The target is an EthD domain-containing protein from Pseudomonadota.

Target sequence: MVKVCGNYRWKDGARFDQVYYRTEHMRITRELLLPLGLQRLESDETQSAGEPKPGAIVASSNAYFLSLAAAQAALTLAGAKLLVDVPNFTDINPEIHVCAVTRQYHVGE

Starting minibinder sequence: SALLRHVLDALSKREDGEREWIVRWPPDPDDDEAAAPVTEDEAREVADEIHEREGLFSMIFRDPDGRVVIYFVRPAN

In silico complex, binder last:
């Protein structure tokens, strides 16, 4: 299992529309990635007191694929289309990491 | 930096109507000695500068060969 992590790091004067991100952007992401082998999709909102500090992650996403090749193909085929939607919710460039999922543990195993 | 010059050169070759560009570093897989490797933080600094100067959004990741890949996209007006 390989995941594509997208992180949004706060900067002074940034805009981030959490509602659009967790609703419309995640809908678009699911639609684009499902035919490319998406297994699971998550979005996150950082929970913290006060205003975010520069460099702090304010939102993120995780898209899961069966292999590294599938994840890289998905980025190649859909990455630009996903990036086109980013200005609709933020002026922050996403930081992308491709990670091997080394352990998943579900309660009750 | 050498990455910034490479990115600016690649973007200078843009055709009218192009909205998406891919830049890889090192640019020539057969001539790795011509280009020093870069960190993801260095690539992000370059991408942030392009964002400020030209309004392009970017994604940065590494391919299987360890190359840095930067997608640039011009937002629709």
């Amino acid at each position: 299992m390989v995941k594509v992590c997208g992180n949004y790091r706060w900067k002074d004067g940034a805009r981030f529309d959490q509602v659009y991100y967790r609703t419309e952007h995640m809908r678009i992401t699911r639609e684009l990635l499902l035919p490319l082998g998406l297994q699971r999709l998550e979005s996150d909102e950082t929970q913290s007191a006060g205003e975010p500090k520069p460099g702090a992650i304010v939102a993120s996403s995780n898209a899961y694929f069966l292999s590294l090749a599938a994840a890289q193909a998905a980025l190649t085929l859909a990455g630009a289309k996903l990036l086109v939607d980013v200005p609709n919710f933020t002026d922050i460039n996403p930081e992308i990491h491709v990670c091997a999922v080394t352990r998943q543990y579900h309660v009750g195993e | 930096s050498a990455l910034l010059r490479h990115v600016l050169d690649a973007l200078s070759k843009r055709e009218d109507g192009e909205r998406e560009w891919i830049v890889r570093w090192p640019p020539d897989p057969d001539d790795d000695e011509a280009a020093a490797p870069v960190t993801e933080d260095e690539a992000r600094e370059v991408a942030d500068e392009i964002h400020e100067r030209e309004g392009l959004f970017s994604m940065i990741f590494r391919d299987p060969d360890g190359r840095v890949v930067i997608y640039f996209v011009r937002p629709a007006n």

All structures and binding outcomes here are computer predictions, and none has been measured.

We begin with F57S. The binder's Phe57, on its second strand, packs against the target's Leu83, Val86, Pro87 and Asp91. If the binder undergoes this substitution, the complex is predicted to form less readily. No reliable bound structure emerges, probably because serine is too small and polar to cover this largely hydrophobic patch. The starting design remains the current lead.

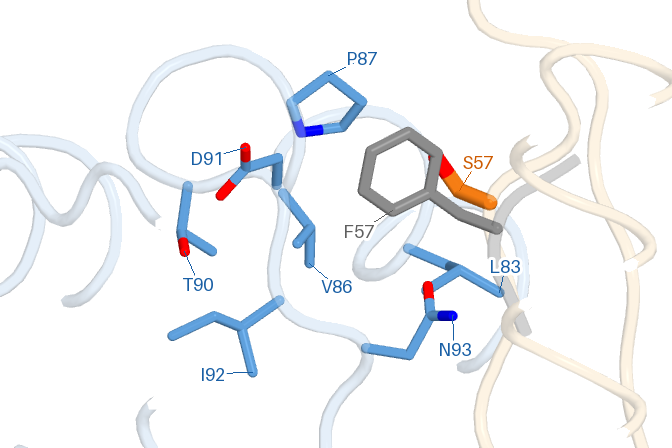
F57S beside the target's Leu83, Val86, Pro87 and Asp91, with the old side chain in gray, the new one in orange and target residues in blue. Dashes in these pictures mark polar contacts in a single prediction; the text goes by what most predictions agree on, which may be fewer bonds.

L56E changes a binder loop residue, Leu56, that only grazes the target's Asn93. Once it is in the sequence, predicted affinity is essentially unchanged. The glutamate makes no lasting contact with the target, which suggests that the leucine contributes little. The substitution is not kept.

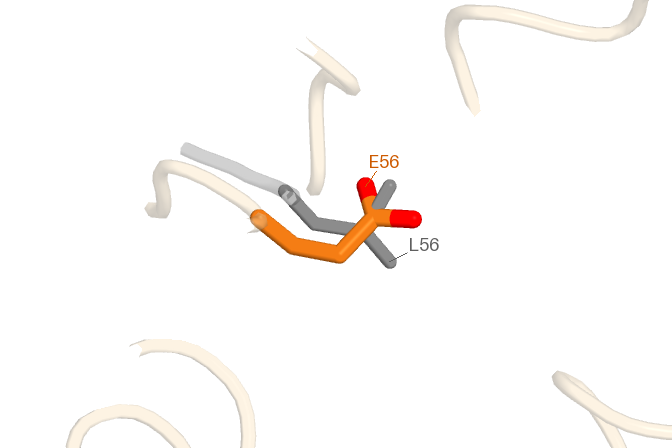
L56E, with no target residue near enough to draw.

P75A alters the binder's Pro75, a loop residue resting on the target's Pro87. Against the current lead, this variant roughly ties on predicted affinity. Alanine rests on the same target residue, so a small nonpolar side chain appears sufficient here. Proline stays.

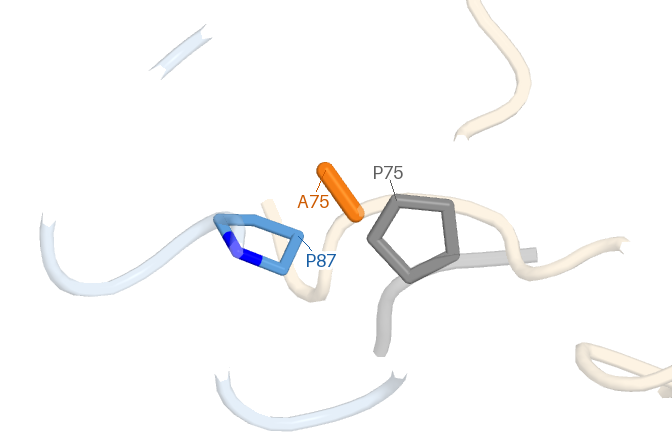
P75A next to the target's Pro87.

F61E replaces the binder's Phe61, which lies on the second strand and packs against the target's Leu75. In predicted binding, the variant about matches the current lead. Glutamate still touches Leu75 and adds a hydrogen bond to the target's Thr76. Elsewhere, the binder's His51 and Phe57 gain packing on the target's Asn93, while its Pro64 loses contact with the target's Gln72. Glutamate's methylene groups and polar tip may together make up for the ring. Phenylalanine is retained.

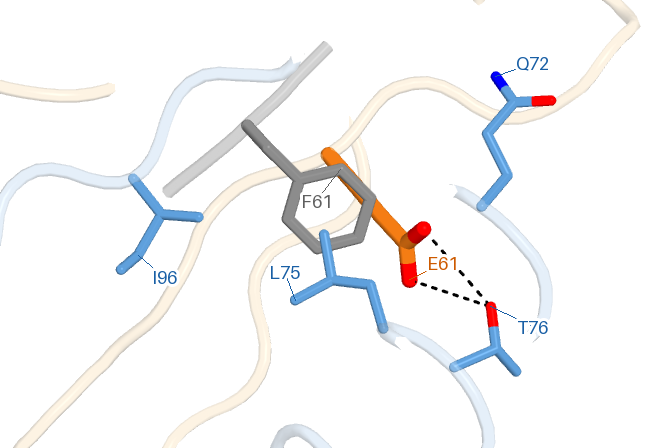
F61E among the target's Gln72, Leu75, Thr76 and Ile96.

Next comes H51F+F57Y+Y71W. The binder's His51, on its second helix, hydrogen-bonds to the backbone of the target's Asp91, and Phe57 covers the patch around the target's Pro87. The binder's Tyr71, on the third strand, hydrogen-bonds to the target backbone at Leu75 and packs on Gly79. Should the binder carry all three substitutions, its predicted affinity rises sharply, making this the current lead.

Tyr57 keeps the old packing and adds a hydrogen bond to the target backbone at Thr90. Trp71 hydrogen-bonds to the target backbone at Leu75 and Thr76 and spreads over Gly79 and Ala80, whose small size leaves room for a broad ring. Phe51 only brushes the target's Lys11, Asp91 and Asn93, and the binder's Ser58 loses a side-chain hydrogen bond to Asn93. Combining aromatic packing with backbone hydrogen bonds plausibly helps, but no single substitution can be credited.

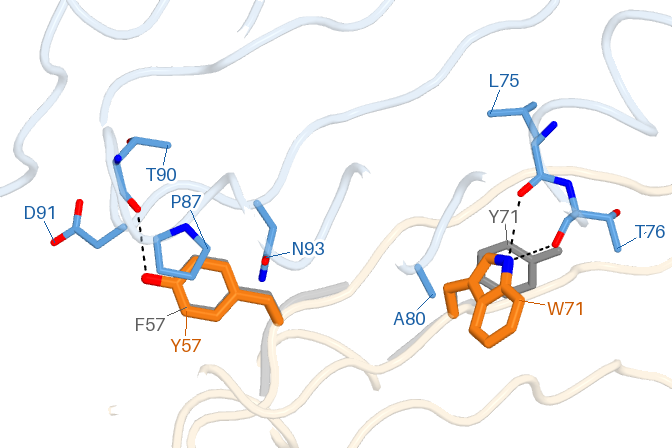
F57Y and Y71W with the target's Leu75, Thr76, Ala80, Pro87, Thr90 and Asp91.

Y57I+S58T+I60F changes the binder's second strand. Tyr57 holds the target patch around Pro87 and Thr90, Ser58 makes a backbone hydrogen bond to the target's Asn93, and Ile60 lightly touches the target's Ile96. With these substitutions, the binder is predicted to bind far less readily, and they are dropped. No dependable complex is modelled. Isoleucine lacks tyrosine's flat ring and hydroxyl, which may matter, although the other changes could share the blame.

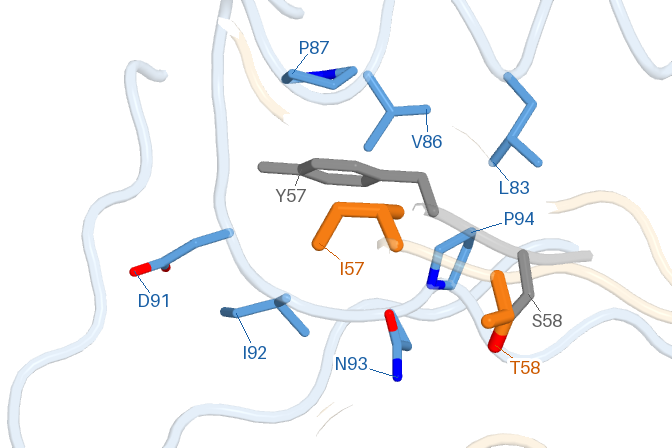
Y57I and S58T near the target's Leu83, Val86, Pro87, Asp91 and Asn93.

V73F concerns the binder's third strand, where Val73 sits against Ala80, Leu83 and Val84 in a target helix. If the binder takes this substitution, the complex is expected to form far less readily. The variant has no convincing bound arrangement. Valine probably fills the available space already, so a phenyl ring would push the partners apart. Valine stays.

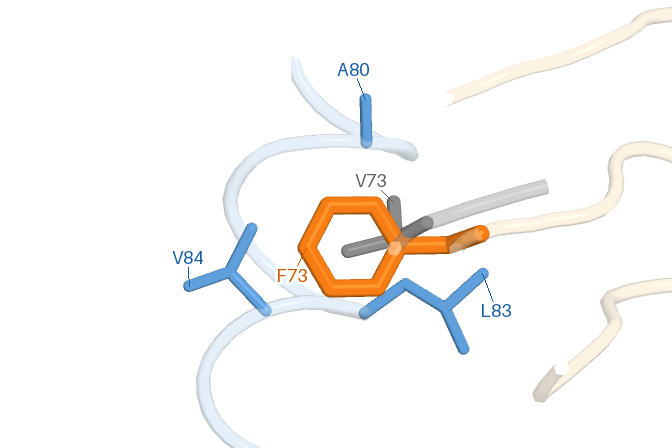
V73F facing the target's Ala80, Leu83 and Val84.

Y57S+S58Y+P64L changes the binder's Tyr57 on the patch around the target's Pro87, its Ser58 beside the target's Asn93, and its loop residue Pro64, which packs on the target's Gln72. Once these are in the sequence, predicted affinity is much lower, with no trustworthy placement of the binder. Serine at position 57 was already unfavorable alone in the starting design, so it is a likely contributor, and we learn little about the other positions. The set is discarded.

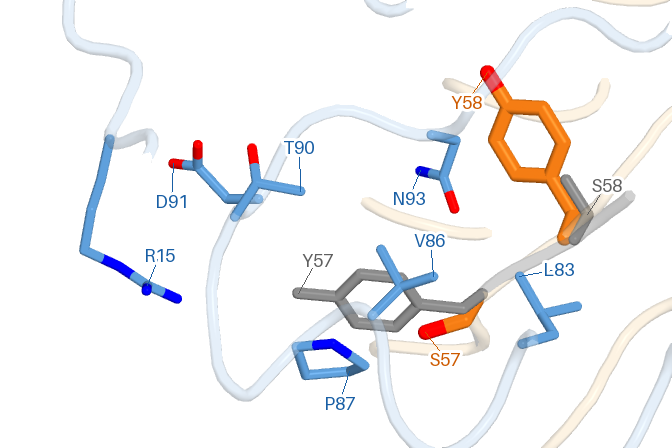
Y57S and S58Y near the target's Arg15, Leu83, Val86, Pro87 and Asn93.

Y57D+S58M+M59Y replaces the binder's Tyr57 and Ser58, with their contacts around the target's Pro87 and Asn93, along with Met59, which nestles among the target's Gly79, Leu83 and Ile96. Against the current lead, the variant loses heavily on predicted affinity and is set aside. Its contacts cannot be reliably modelled. Aspartate would put a negative charge on a greasy patch near the target's Asp91, and a rigid tyrosine may not fit where flexible methionine does, but these effects cannot be separated.

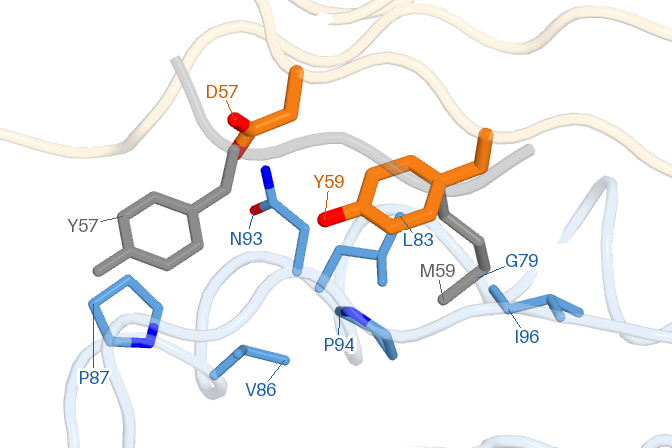
M59Y and Y57D with the target's Gly79, Leu83, Val86, Pro87 and Ile96.

R44K acts on the binder's second helix, where Arg44 forms a salt bridge with the target's Glu95. In predicted binding, this variant outperforms the current lead and takes its place. Lysine keeps the positive charge but hardly reaches Glu95, while the binder's Asp63 gains a backbone hydrogen bond to the target's Gln72. The shorter side chain may let the binder settle differently, though the contacts do not clearly explain the gain.

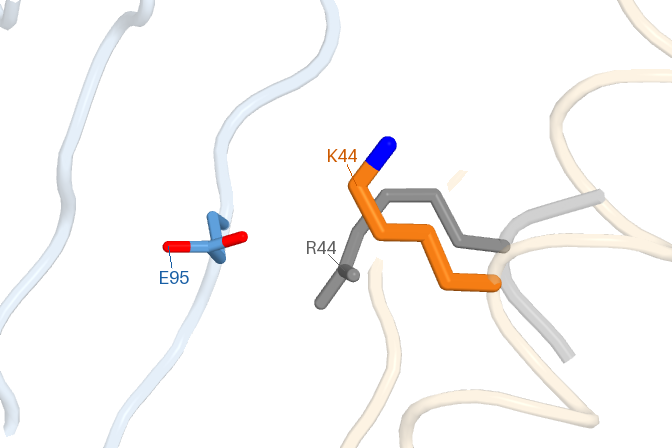
R44K opposite the target's Glu95.

F61S replaces the binder's Phe61, which now packs against both Leu75 and Thr76 of the target. Should the binder carry it, predicted affinity falls steeply, and no credible complex is found. Glutamate was tolerated here in the starting design, so an aromatic ring may not be essential. More likely, serine is too short to reach the target helix as the longer side chains do. Phe61 remains.

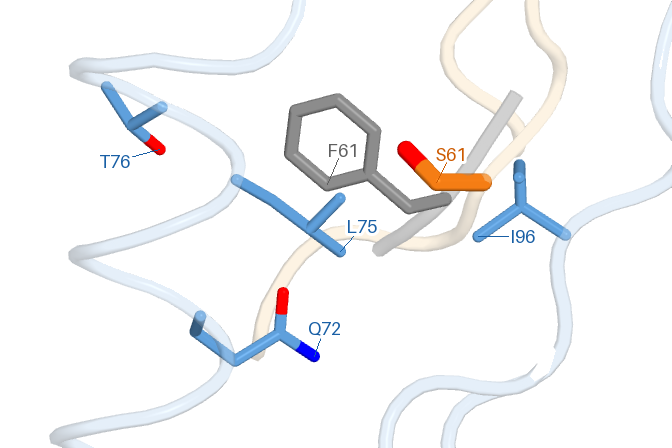
F61S near the target's Gln72, Leu75, Thr76 and Ile96.

Y57P changes only the binder's Tyr57, which packs on the target's Leu83, Val86, Pro87 and Asp91 and hydrogen-bonds to the backbone of Thr90. With this substitution, the binder is expected to bind much less readily, so tyrosine stays. Of those contacts, proline keeps only Pro87. The binder's Phe51 and Trp71 gain packing on the target's Asp91 and Thr76, respectively, but its Phe61 leaves Thr76, and its Arg62 and Asp63 lose backbone hydrogen bonds to the target's Gln72. Proline covers less surface and has no backbone NH, so it may both expose the patch and distort the strand.

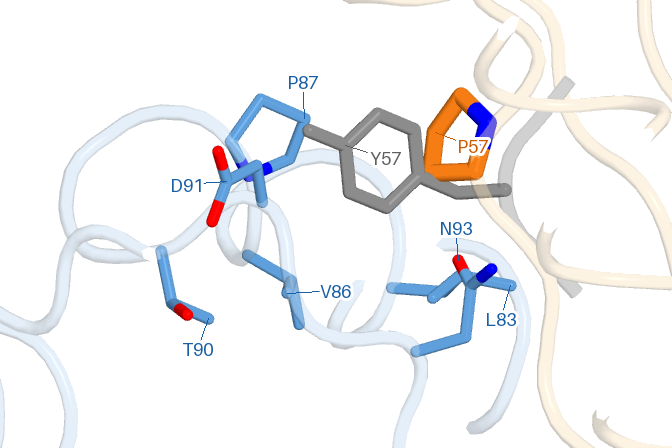
Y57P with the target's Leu83, Val86, Pro87, Thr90 and Asp91.

I60V shortens the binder's Ile60, a second-strand residue in faint contact with the target's Ile96. If the binder undergoes this substitution, the complex is predicted to form more readily, and the variant becomes the current lead. Valine touches Ile96 just as faintly, and the differences lie elsewhere. The binder's Lys44 now hydrogen-bonds to the target backbone at Pro94, its Asp48 hydrogen-bonds to the target's Asn93, and its Phe51 packs on Asn93. Meanwhile, Tyr57 gives up packing on the target's Leu83 and Asp91. Removing a methylene may let the binder's second helix sit more snugly against the target loop.

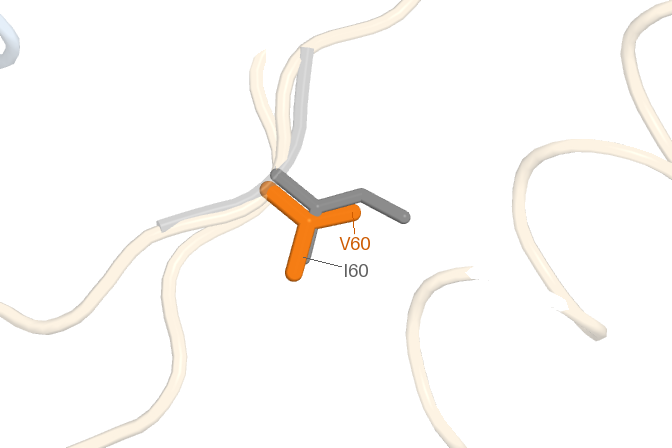
I60V, with no target residue within drawing distance.

D48N+F51N+Y57D involves the binder's Asp48 and Phe51, both engaging the target's Asn93, and its Tyr57, which contacts the target's Val86, Pro87 and Thr90. Once these substitutions are in place, predicted affinity is far lower, and no bound structure can be trusted. Trading aromatic rings for short polar groups probably strips away useful packing, though the individual costs are unknown. None is carried forward.

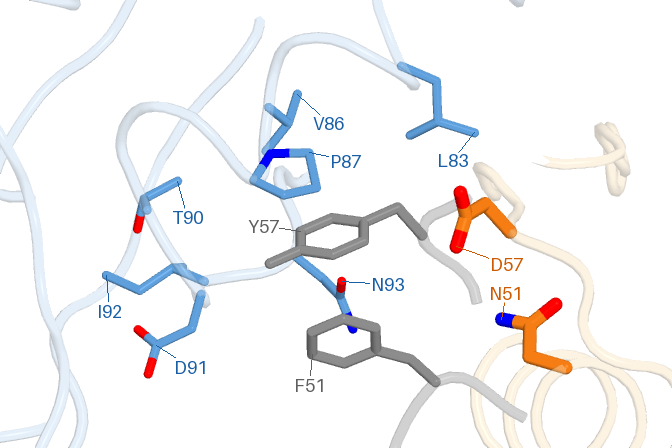
Y57D and F51N near the target's Val86, Pro87, Thr90, Asp91 and Asn93.

A34L enlarges the binder's Ala34, a loop residue with no persistent target contact. Against the current lead, the variant is about level on predicted affinity. Leucine does not engage the target either, so its extra hydrophobic surface presumably goes unused. Alanine stays.

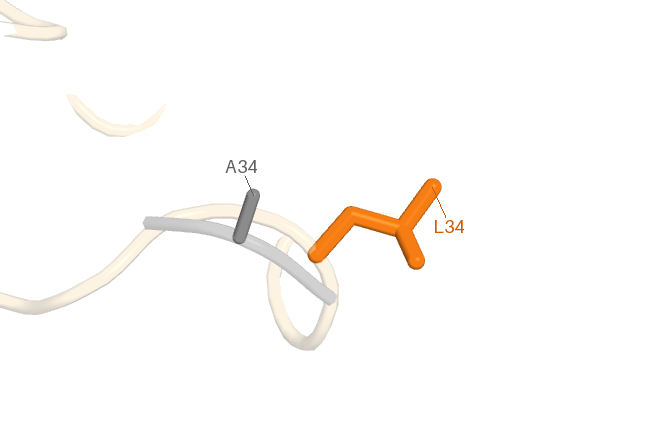
A34L, with no target residue close enough to show.

L8E+D16A+D32A changes the binder's Leu8, in the first helix, and its loop residues Asp16 and Asp32, none of which steadily touches the target. The set roughly matches the current lead in predicted binding. The new residues also stay clear of the target, which probably explains why rearranging these charges matters so little. The set is not adopted.

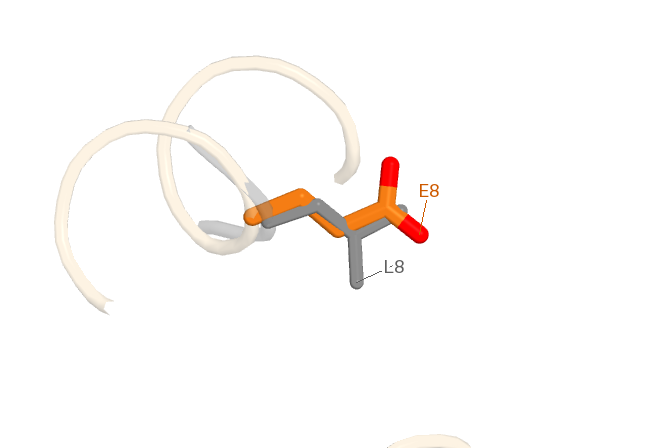
L8E, with no target residue nearby to draw.

F51Q replaces the binder's Phe51, which packs on the target's Asn93. Should the binder carry this substitution, its predicted affinity drops sharply, so phenylalanine is kept. Glutamine hydrogen-bonds to the target's Asn93 and to the backbone of Asp91, while the binder's Lys44 loses its bond to the target backbone at Pro94. New hydrogen bonds need not be a net gain, because they replace bonds to water, and here they apparently fail to repay the lost ring packing.

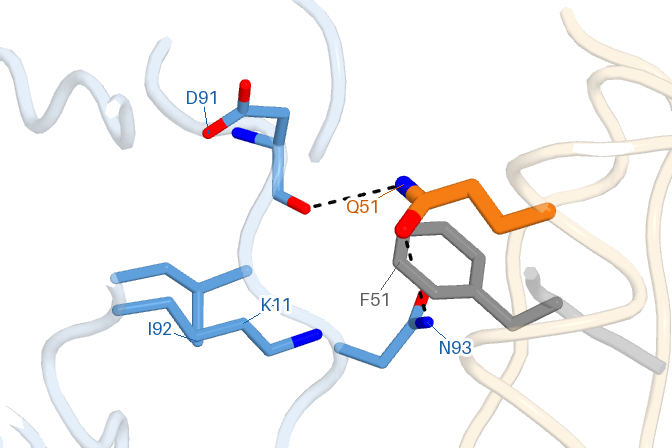
F51Q beside the target's Lys11, Asp91, Ile92 and Asn93.

The best design overall carries R44K+H51F+F57Y+I60V+Y71W. It is predicted to bind far better than the starting design, and its interface is modelled with confidence.

Final sequence: SALLRHVLDALSKREDGEREWIVRWPPDPDDDEAAAPVTEDEAKEVADEIFEREGLYSMVFRDPDGRVVIWFVRPAN

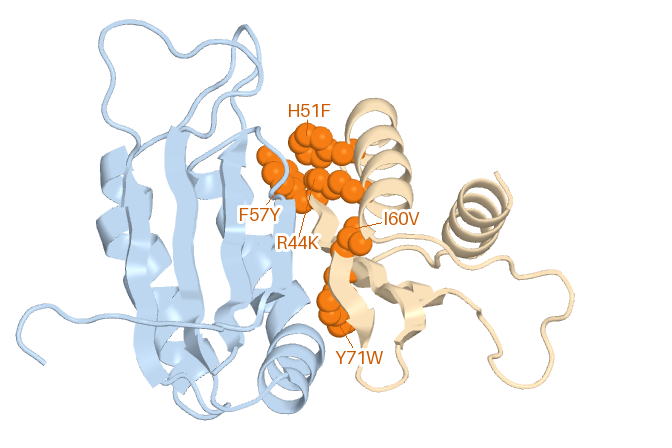
The whole final complex, with the target in pale blue, the binder in pale orange and the side chains that differ from the start as orange spheres.

For this target, the predictions favor a binder whose strands cover the helical surface from Gln72 to Pro87 while its second helix meets the loop around Asn93. At binder position 57, they favor an aromatic ring over the target's Val86 and Pro87, with tyrosine also reaching the backbone of Thr90. Phenylalanine suits binder position 51, and tryptophan at 71, introduced together with Phe51 and Tyr57, lies over the target's Gly79 and Ala80. Binder position 61 appears to need enough length to reach the target's Leu75, whereas 73 suits a compact hydrophobic residue. Lysine is preferred to arginine at 44, and valine to isoleucine at 60.

The binder's Met59 packing, the hydrogen bonds from its Asp48 and Ser58 to the target's Asn93, and the salt bridge from its Glu52 to the target's Lys11 also support the modelled interface, though none is tested alone. The predictions argue against small polar residues or proline at binder position 57, glutamine at 51, serine at 61 and a bulky ring at 73, and they show little to gain from the changes tried away from the interface.